# Designing a minibinder against a DUF4253 domain-containing protein

How does a small helical protein grip a surface that mixes acidic side chains, exposed backbone and patches of hydrocarbon? Polar groups need new partners when they give up water, while nonpolar ones need a close fit. A site on a DUF4253 domain-containing protein from Actinomycetes posed this problem for a 72-residue minibinder.

Target sequence: MISATQVVERSGERGPMPLLTLDEFFEGNTDEESLAPNQWGYGRPPLAVLAAQLRAIERRADVRWVRVQLHPETIDMEVLAAEAVAVCTTADEASCAAWTEGWAAGGVLPGLVDTFRDVPEVPAEASVWSVVWD

Starting binder: MRRFLDEEYAAENLFRYLKRRVERYGVREEEYEDIVEYEYRRYYYRYVGRPPSPDAKREVVRRAIELFRESQ

A model of the two together, with the target as the first chain:
């Protein structure tokens, strides 16, 4: 798990936060409130379950990458906080929505939810979809 | 996706957001409106692409804080 201090350092003074890999966000992370905290206790599965399911999505042949999208609270409070993940895939929106059944997510949106750095290349045949909790 | 535009649903999510900020970080009551308003603008803009009307914003923010106070 990356620290919030490392995120602040990578963001620089006014730069956008980095997109985090699943390892950067989930490895060693036991804070159930670090991802989609508003839905913890309201249908969101445990963090370990989400991590496992996201890693399975990342291994799909039609998925190019998966990243965690941090909330500005990370910088403001120096605590890892996220409410969205991004999937770069050749699959369509409906497929992405189906993958996230049971997550208590609010929906799937095109693109990223904010400006981020360290965004991997998006191949011409693929699109980025965000799974968003609120 | 239409759930995000429903004002009562939005107020409930903002209530949970405020509750978590208070419990986890000790946010002061004088900051409640600014915190909720900022998050609602960010949330609304994400789904609509423009800011909410002043009246809708005021009502959603008020309702979220009302829910928080009732939960105390």
């Amino acid at each position: 798990m990356i620290s919030a201090t490392q995120v602040v350092e990578r963001s620089g003074e006014r730069g956008p936060m980095p997109l985090l890999t699943l390892d950067e966000f989930f490895e060693g992370n036991t804070d159930e409130e670090s991802l989609a905290p508003n839905q913890w206790g309201y249908g969101r599965p445990p963090l370990a379950v989400l991590a496992a399911q996201l890693r399975a999505i990342e291994r799909r042949a039609d998925v190019r990458w998966v990243r965690v999208q941090l909330h500005p609270e990370t910088i403001d409070m120096e605590v890892l906080a996220a409410e969205a993940v991004a999937v770069c895939t050749t699959a369509d929106e409906a497929s992405c929505a189906a993958w996230t059944e049971g997550w208590a997510a609010g929906g799937v949106l095109p693109g990223l939810v904010d400006t981020f750095r360290d965004v991997p290349e998006v191949p011409a045949e693929a699109s980025v979809w965000s799974v968003v909790w609120d | 996706m239409r759930r995000f535009l429903d004002e009562e649903y939005a107020a409930e999510n903002l209530f949970r957001y405020l509750k978590r900020r208070v419990e986890r970080y000790g946010v002061r009551e004088e900051e409640y409106e600014d915190i909720v308003e900022y998050e609602y603008r960010r949330y609304y803009y994400r789904y609509v692409g423009r800011p909410p009307s002043p009246d809708a914003k005021r009502e959603v923010v008020r309702r979220a804080i009302e829910l928080f106070r009732e939960s105390q």

All structures and outcomes here were computed, and none was confirmed by experiment. Each variant was built on the baseline, the best design up to that point, and its substitutions were carried forward only if it ranked higher. Substitutions always refer to the binder.

1. Arg20 to Glu, in helix 1, seemingly lowered predicted affinity relative to the starting design. The arginine had rested against target Pro37 and formed a salt bridge with target Glu73. The variant could not be placed reliably, plausibly because attraction had turned into repulsion.

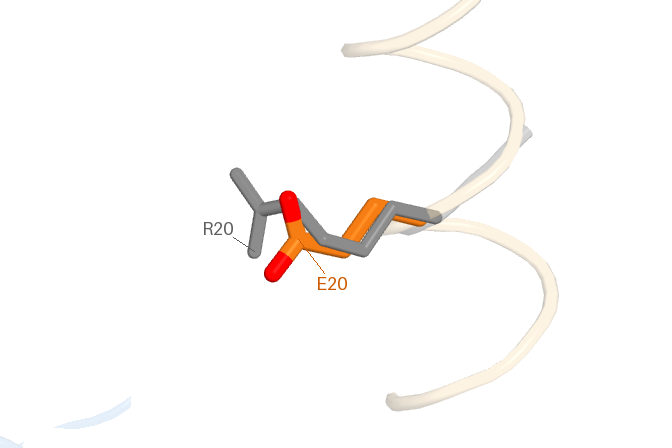
Arg20 to Glu, with the old binder overlaid on the new pose, the old side chain gray and the new one orange; target residues, blue elsewhere, are too distant to appear. Throughout, dashed lines are the polar contacts of just the one model drawn; some don't hold up in repeat predictions, and the text doesn't count them.

2. When Arg3 to Asp in the N-terminal loop and Tyr43 to Val in helix 2 were applied, predicted binding strengthened, and both entered the baseline. Arg3 had only grazed target Ala105, and Asp3 found no lasting partner. Val43 barely reached target Asp134, where the tyrosine had packed. Binder Asn13 gained a backbone hydrogen bond to target Asn38, while binder Arg46 lost its salt bridge to Asp134. These mixed changes did not clearly explain the gain.

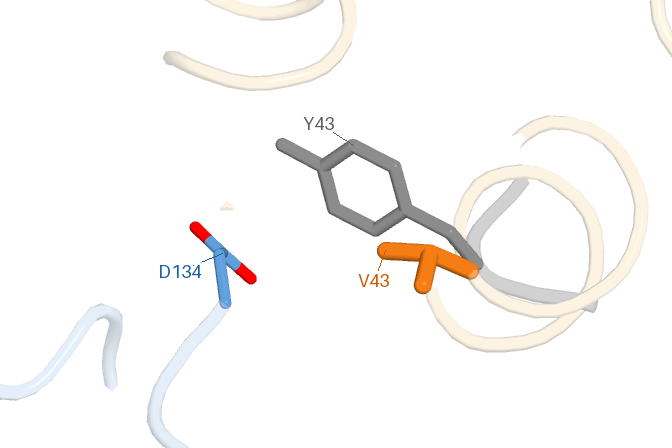
Tyr43 to Val, beside target Asp134.

3. Honestly, Arg16 to Asp with Tyr25 to Leu, both in helix 1, looked like a large step backward in the prediction. Arg16 had leaned on target Tyr42, and Tyr25 had covered target Glu73, Met77 and Val79, hydrogen-bonding to the glutamate. No dependable pose remained. Either a new acid near an acidic surface or the missing ring could have been responsible.

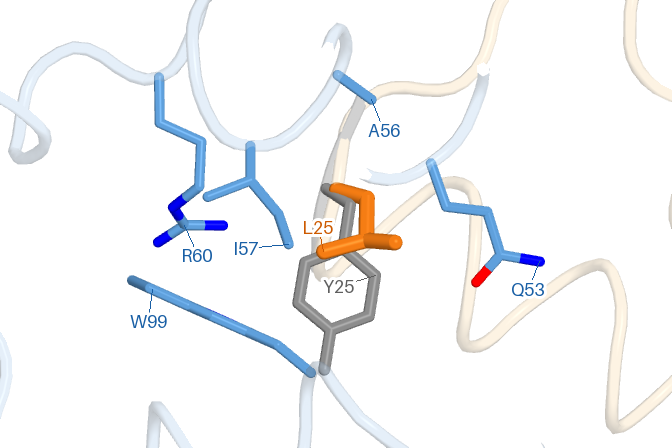
Tyr25 to Leu, with the old binder overlaid on the new pose, near target Gln53, Ala56, Ile57, Arg60 and Trp99.

4. The predicted consequence of Arg21 to Phe in helix 1 and Glu39 to Tyr in helix 2 was greatly weakened binding. Arg21 had brushed target Glu73 and Met77, while Glu39 had hydrogen-bonded to target His71. With two new rings, the binder's position became uncertain, and this variant could not separate their effects.

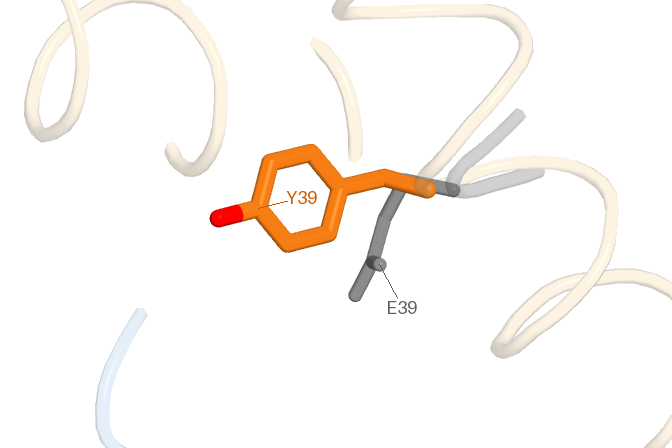
Glu39 to Tyr, with the old binder overlaid on the new pose and no target residue near enough to draw.

5. Under Arg16 to Lys and Tyr25 to Trp, modelled affinity hardly moved, so the baseline stood. Lys16 kept the positive charge and lay against target Asn38 and Tyr42. Trp25 still covered target Glu73, Met77 and Val79 without the tyrosine's hydrogen bond, suggesting that the bond was dispensable.

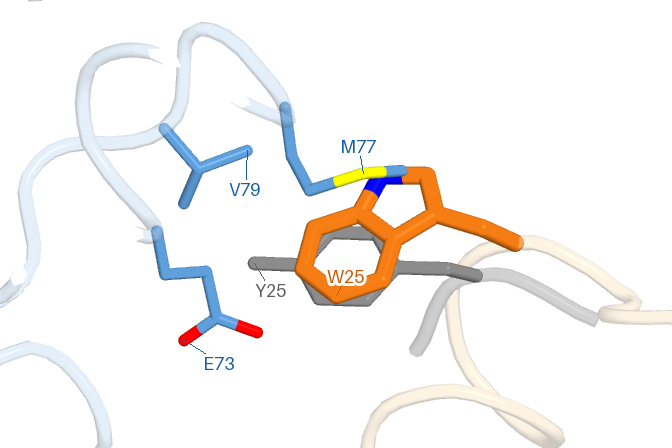
Tyr25 to Trp, with target Glu73, Met77 and Val79.

6. Arg42 to Lys, in helix 2, appeared to leave computed affinity far below the baseline's. Arg42 had packed against target His71 and Pro72, hydrogen-bonded to the histidine and paired with target Glu83. Lysine preserved the charge yet gave no convincing pose, so arginine's flat guanidinium group, with its several hydrogen bond donors, probably mattered.

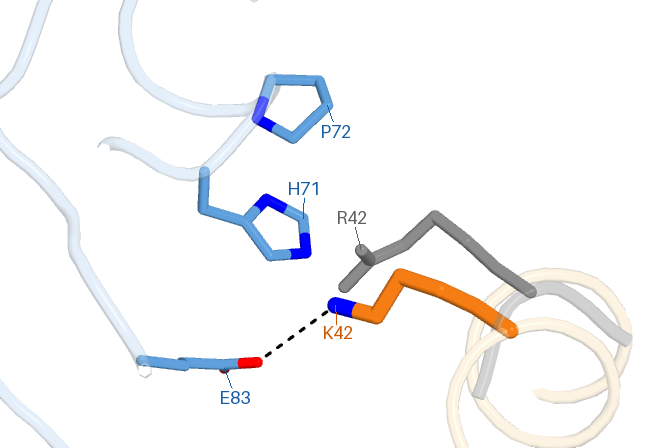
Arg42 to Lys, with target His71, Pro72 and Glu83.

7. When Arg20 to Gly was applied, the binder's expected hold weakened sharply. Glycine had no side chain to offer target Pro37 or Glu73, and the pose became unreliable. Its flexibility may also have loosened helix 1.

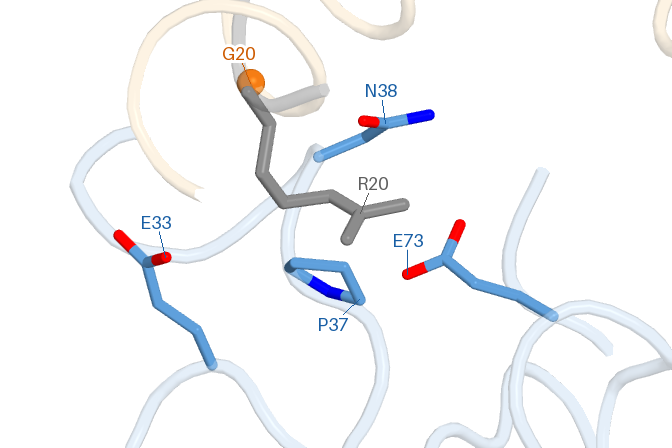
Arg20 to Gly, with target Glu33, Pro37, Asn38 and Glu73.

8. Arg20 to Val with Tyr25 to Leu looked like a step backward for predicted binding. Neither replacement could reproduce its predecessor's polar bond to target Glu73, and the binder found no trustworthy placement. The result fitted a need for arginine at position 20, although leucine may have contributed.

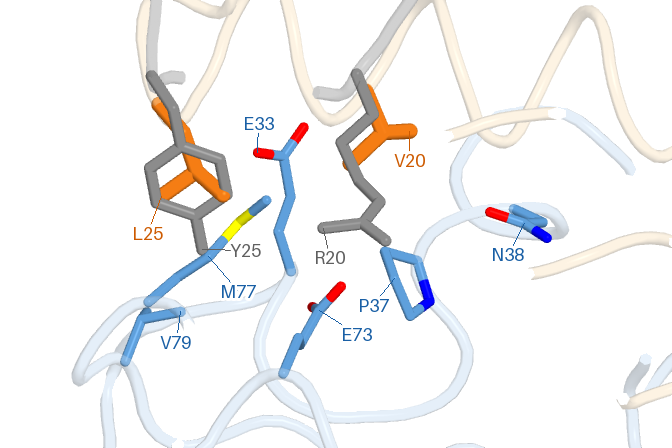
Arg20 to Val and Tyr25 to Leu, with target residues including Pro37, Glu73, Met77 and Val79.

9. The computed consequence of Arg46 to Pro, in helix 2, was much weaker binding. Arg46 had paired with target Glu83 while lying across target Leu109, Val113 and Val132. Proline lacked that charge and reach and could have distorted the helix, any of which might explain the unsettled pose.

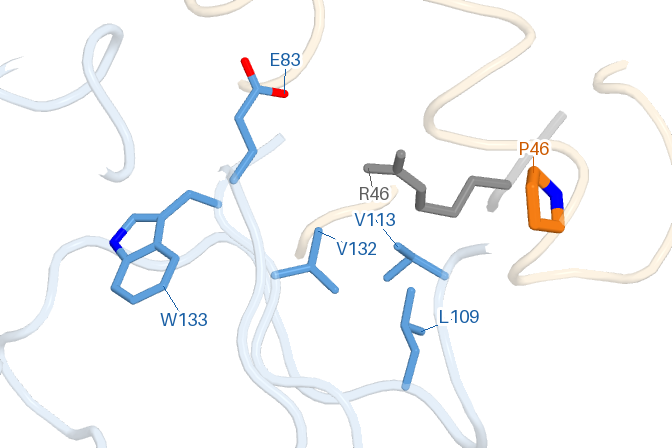
Arg46 to Pro, with target Glu83, Leu109, Val113, Val132 and Trp133.

10. Under Asp55 to Glu, in helix 3, predicted affinity stayed about level, and the substitution was not kept. Neither acid made sustained contact with the target, so the extra methylene presumably had little to act on.

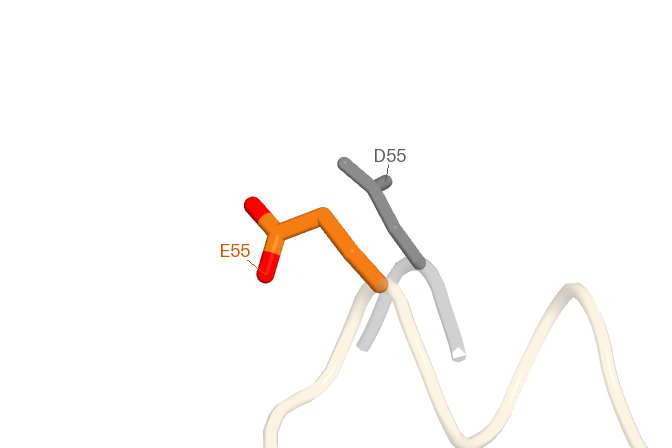
Asp55 to Glu, with no target residue near enough to draw.

11. Tyr25 to Phe, with Glu59 to Arg in helix 3, seemingly raised modelled affinity, and the pair joined the baseline. Phe25 gave up target Glu73 but stayed on target Met77 and Val79, natural partners for a nonpolar ring. Binder Arg16 gained a hydrogen bond to the backbone of target Asn38, while binder Met1 left target Leu109. Position 59 had no stable contact before or after, though its new positive charge may have suited the acidic target. Neither substitution could be credited alone.

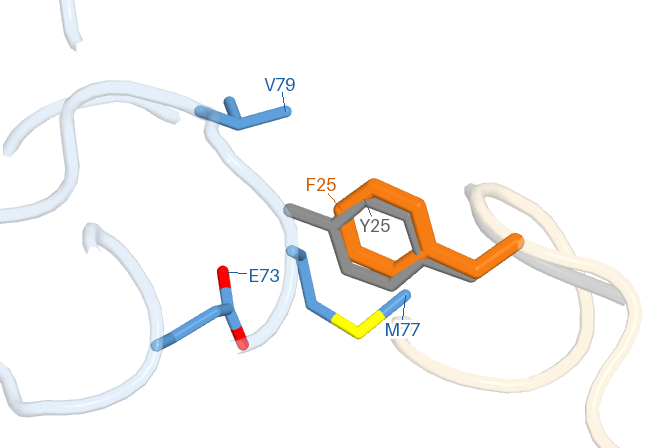
Tyr25 to Phe, with target Glu73, Met77 and Val79.

12. When Arg21 to Ala and Arg46 to His were applied, predicted binding weakened severely. In this baseline, Arg21 had formed a salt bridge with target Glu73 and touched target Met77, while Arg46 had engaged target Glu83, Leu109 and Val113. The shorter, largely neutral replacements probably could not sustain those contacts, and no clear pose emerged.

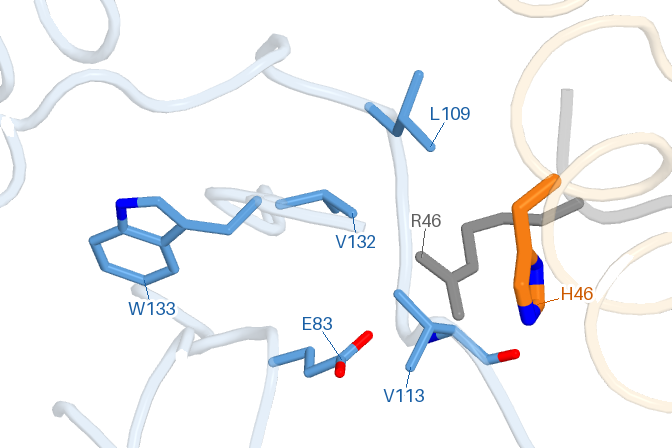
Arg46 to His, with target Glu83, Leu109, Val113, Val132 and Trp133.

13. Frankly, Arg46 to Asn looked like a major setback in the prediction. Asparagine could not supply the salt bridge to target Glu83 and was probably too short to cover target Leu109 and Val113. As with proline and histidine, the placement was doubtful, pointing to a need for both length and charge.

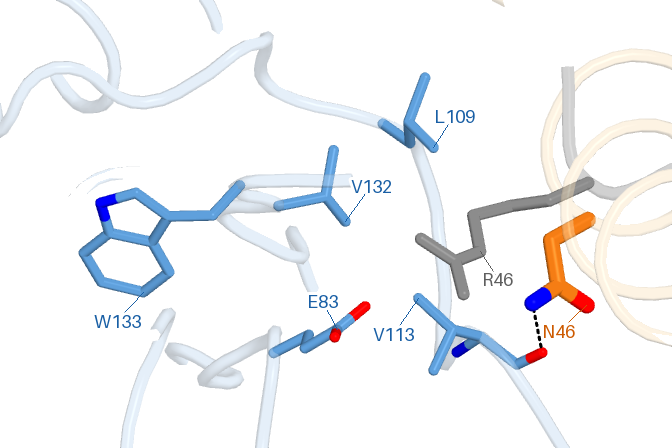
Arg46 to Asn, with target Glu83, Leu109, Val113, Val132 and Trp133.

14. The predicted consequence of Arg2 to Tyr, in the N-terminal loop, was greatly strengthened binding, making this the new baseline. Arg2 had lacked a consistent partner, whereas Tyr2 settled against target Leu109. Binder Tyr47 also gained contact with target Val132. The new ring likely anchored the loop to this hydrophobic patch.

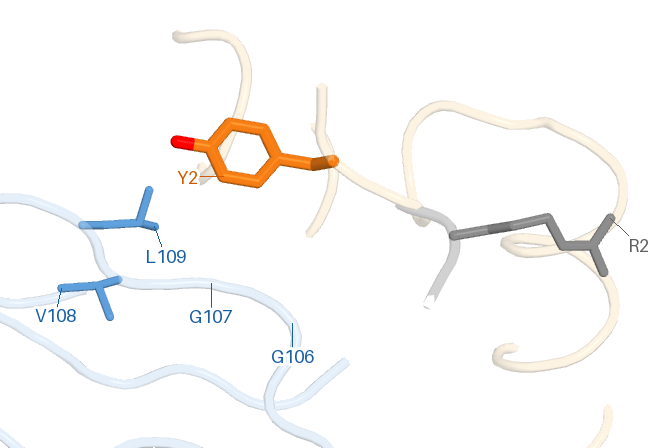
Arg2 to Tyr, with the old binder overlaid on the new pose, near target Gly106, Gly107, Val108 and Leu109.

15. Under Asp3 to Lys, computed affinity moved upward, and the lysine was carried forward. Where Asp3 had held nothing steadily, Lys3 hydrogen-bonded to the backbone of target Ala105 and lay against target Gly106, pairing with it backbone to backbone. Binder Val43 closed onto target Asp134, although binder Phe4 and Tyr9 lost that residue and binder Arg21 lost its salt bridge to target Glu73. Fastening the loop to the target's strand apparently outweighed those losses.

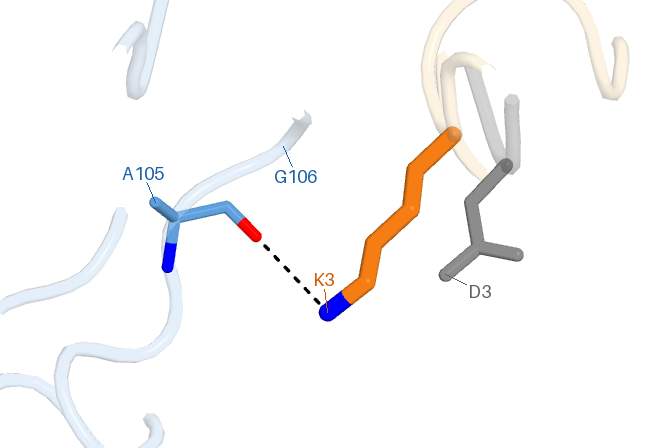
Asp3 to Lys, with target Ala105 and Gly106.

16. Asn13 to Leu with Tyr17 to Asn, both in helix 1, seemingly cut predicted affinity steeply. Both original residues had contacted target Asn38, and Tyr17 had also rested on target His71. Leu13 instead met target Asp134, while Asn17 only skimmed Asn38. Binder Arg16 and Arg42 lost packing on target Asn38 and Pro72, respectively, and new contacts with target Glu33 and Glu73 apparently did not compensate.

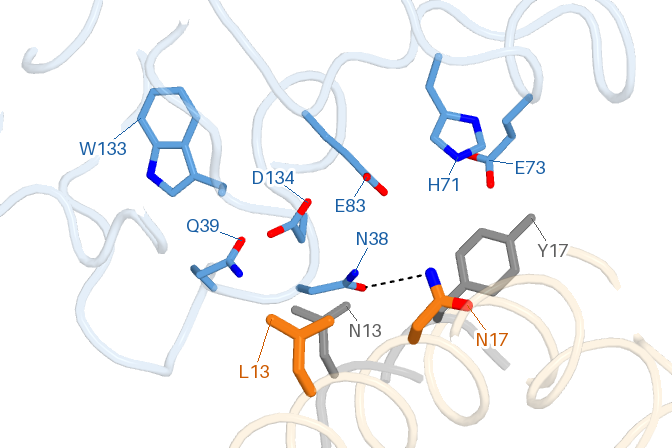
Asn13 to Leu and Tyr17 to Asn, with target residues including Asn38, Gln39, His71 and Asp134.

17. When Glu39 to Tyr was applied alone, modelled binding weakened greatly. Glu39 had hydrogen-bonded to target His71 despite the nearby like charge of target Glu83. Tyr39 bonded instead to target Asn38 and the backbone of target Asp134, and binder Tyr17 slipped off His71. Disturbing the contacts around that histidine probably cost more than the new bonds and relieved repulsion returned.

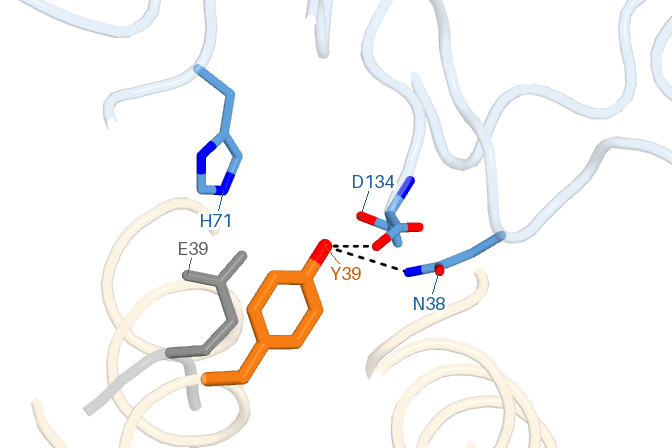
Glu39 to Tyr, with target Asn38, His71 and Asp134.

The best design was variant 15, which ranked far above the start in predicted binding. Its net substitutions were Arg2 to Tyr, Arg3 to Lys, Tyr25 to Phe, Tyr43 to Val and Glu59 to Arg.

Final binder: MYKFLDEEYAAENLFRYLKRRVERFGVREEEYEDIVEYEYRRVYYRYVGRPPSPDAKRRVVRRAIELFRESQ

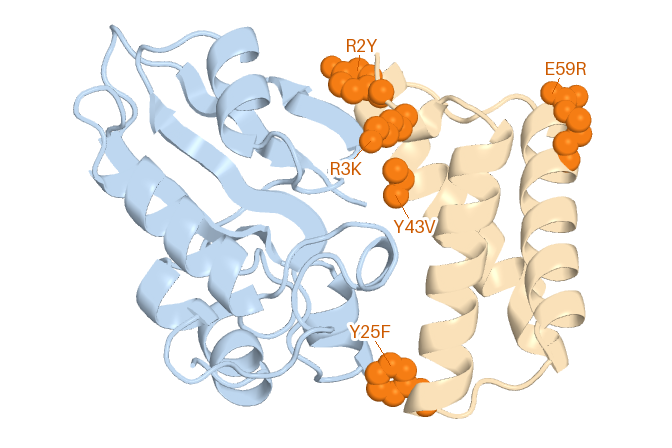
The final complex, with the target pale blue, the binder pale orange and side chains that differ from the start as orange spheres.

The predictions favored a binder that met this target's acids with arginines that also packed against neighboring residues: Arg20 at target Glu73 and Pro37, Arg42 at target Glu83, His71 and Pro72, and Arg46 at target Glu83, Asp134, Leu109 and Val113. Binder Arg24, paired with target Asp31 and Glu33, and binder Tyr47, on target Leu109 and Asp134, also sat in the interface but were never varied.

Around that core, the predictions favored tyrosine at binder position 2 against target Leu109, lysine at position 3 along the target's backbone, and glutamate at position 39 beside target His71. Paired substitutions gave more tentative support to an aromatic ring at position 25 over target Met77 and Val79, a positive charge at position 16, and keeping Asn13, Tyr17 and Arg21. The changes to avoid were shortening the core arginines or reversing their charge, treating lysine as equivalent to Arg42, and trading the contacts around target His71 for new ones elsewhere.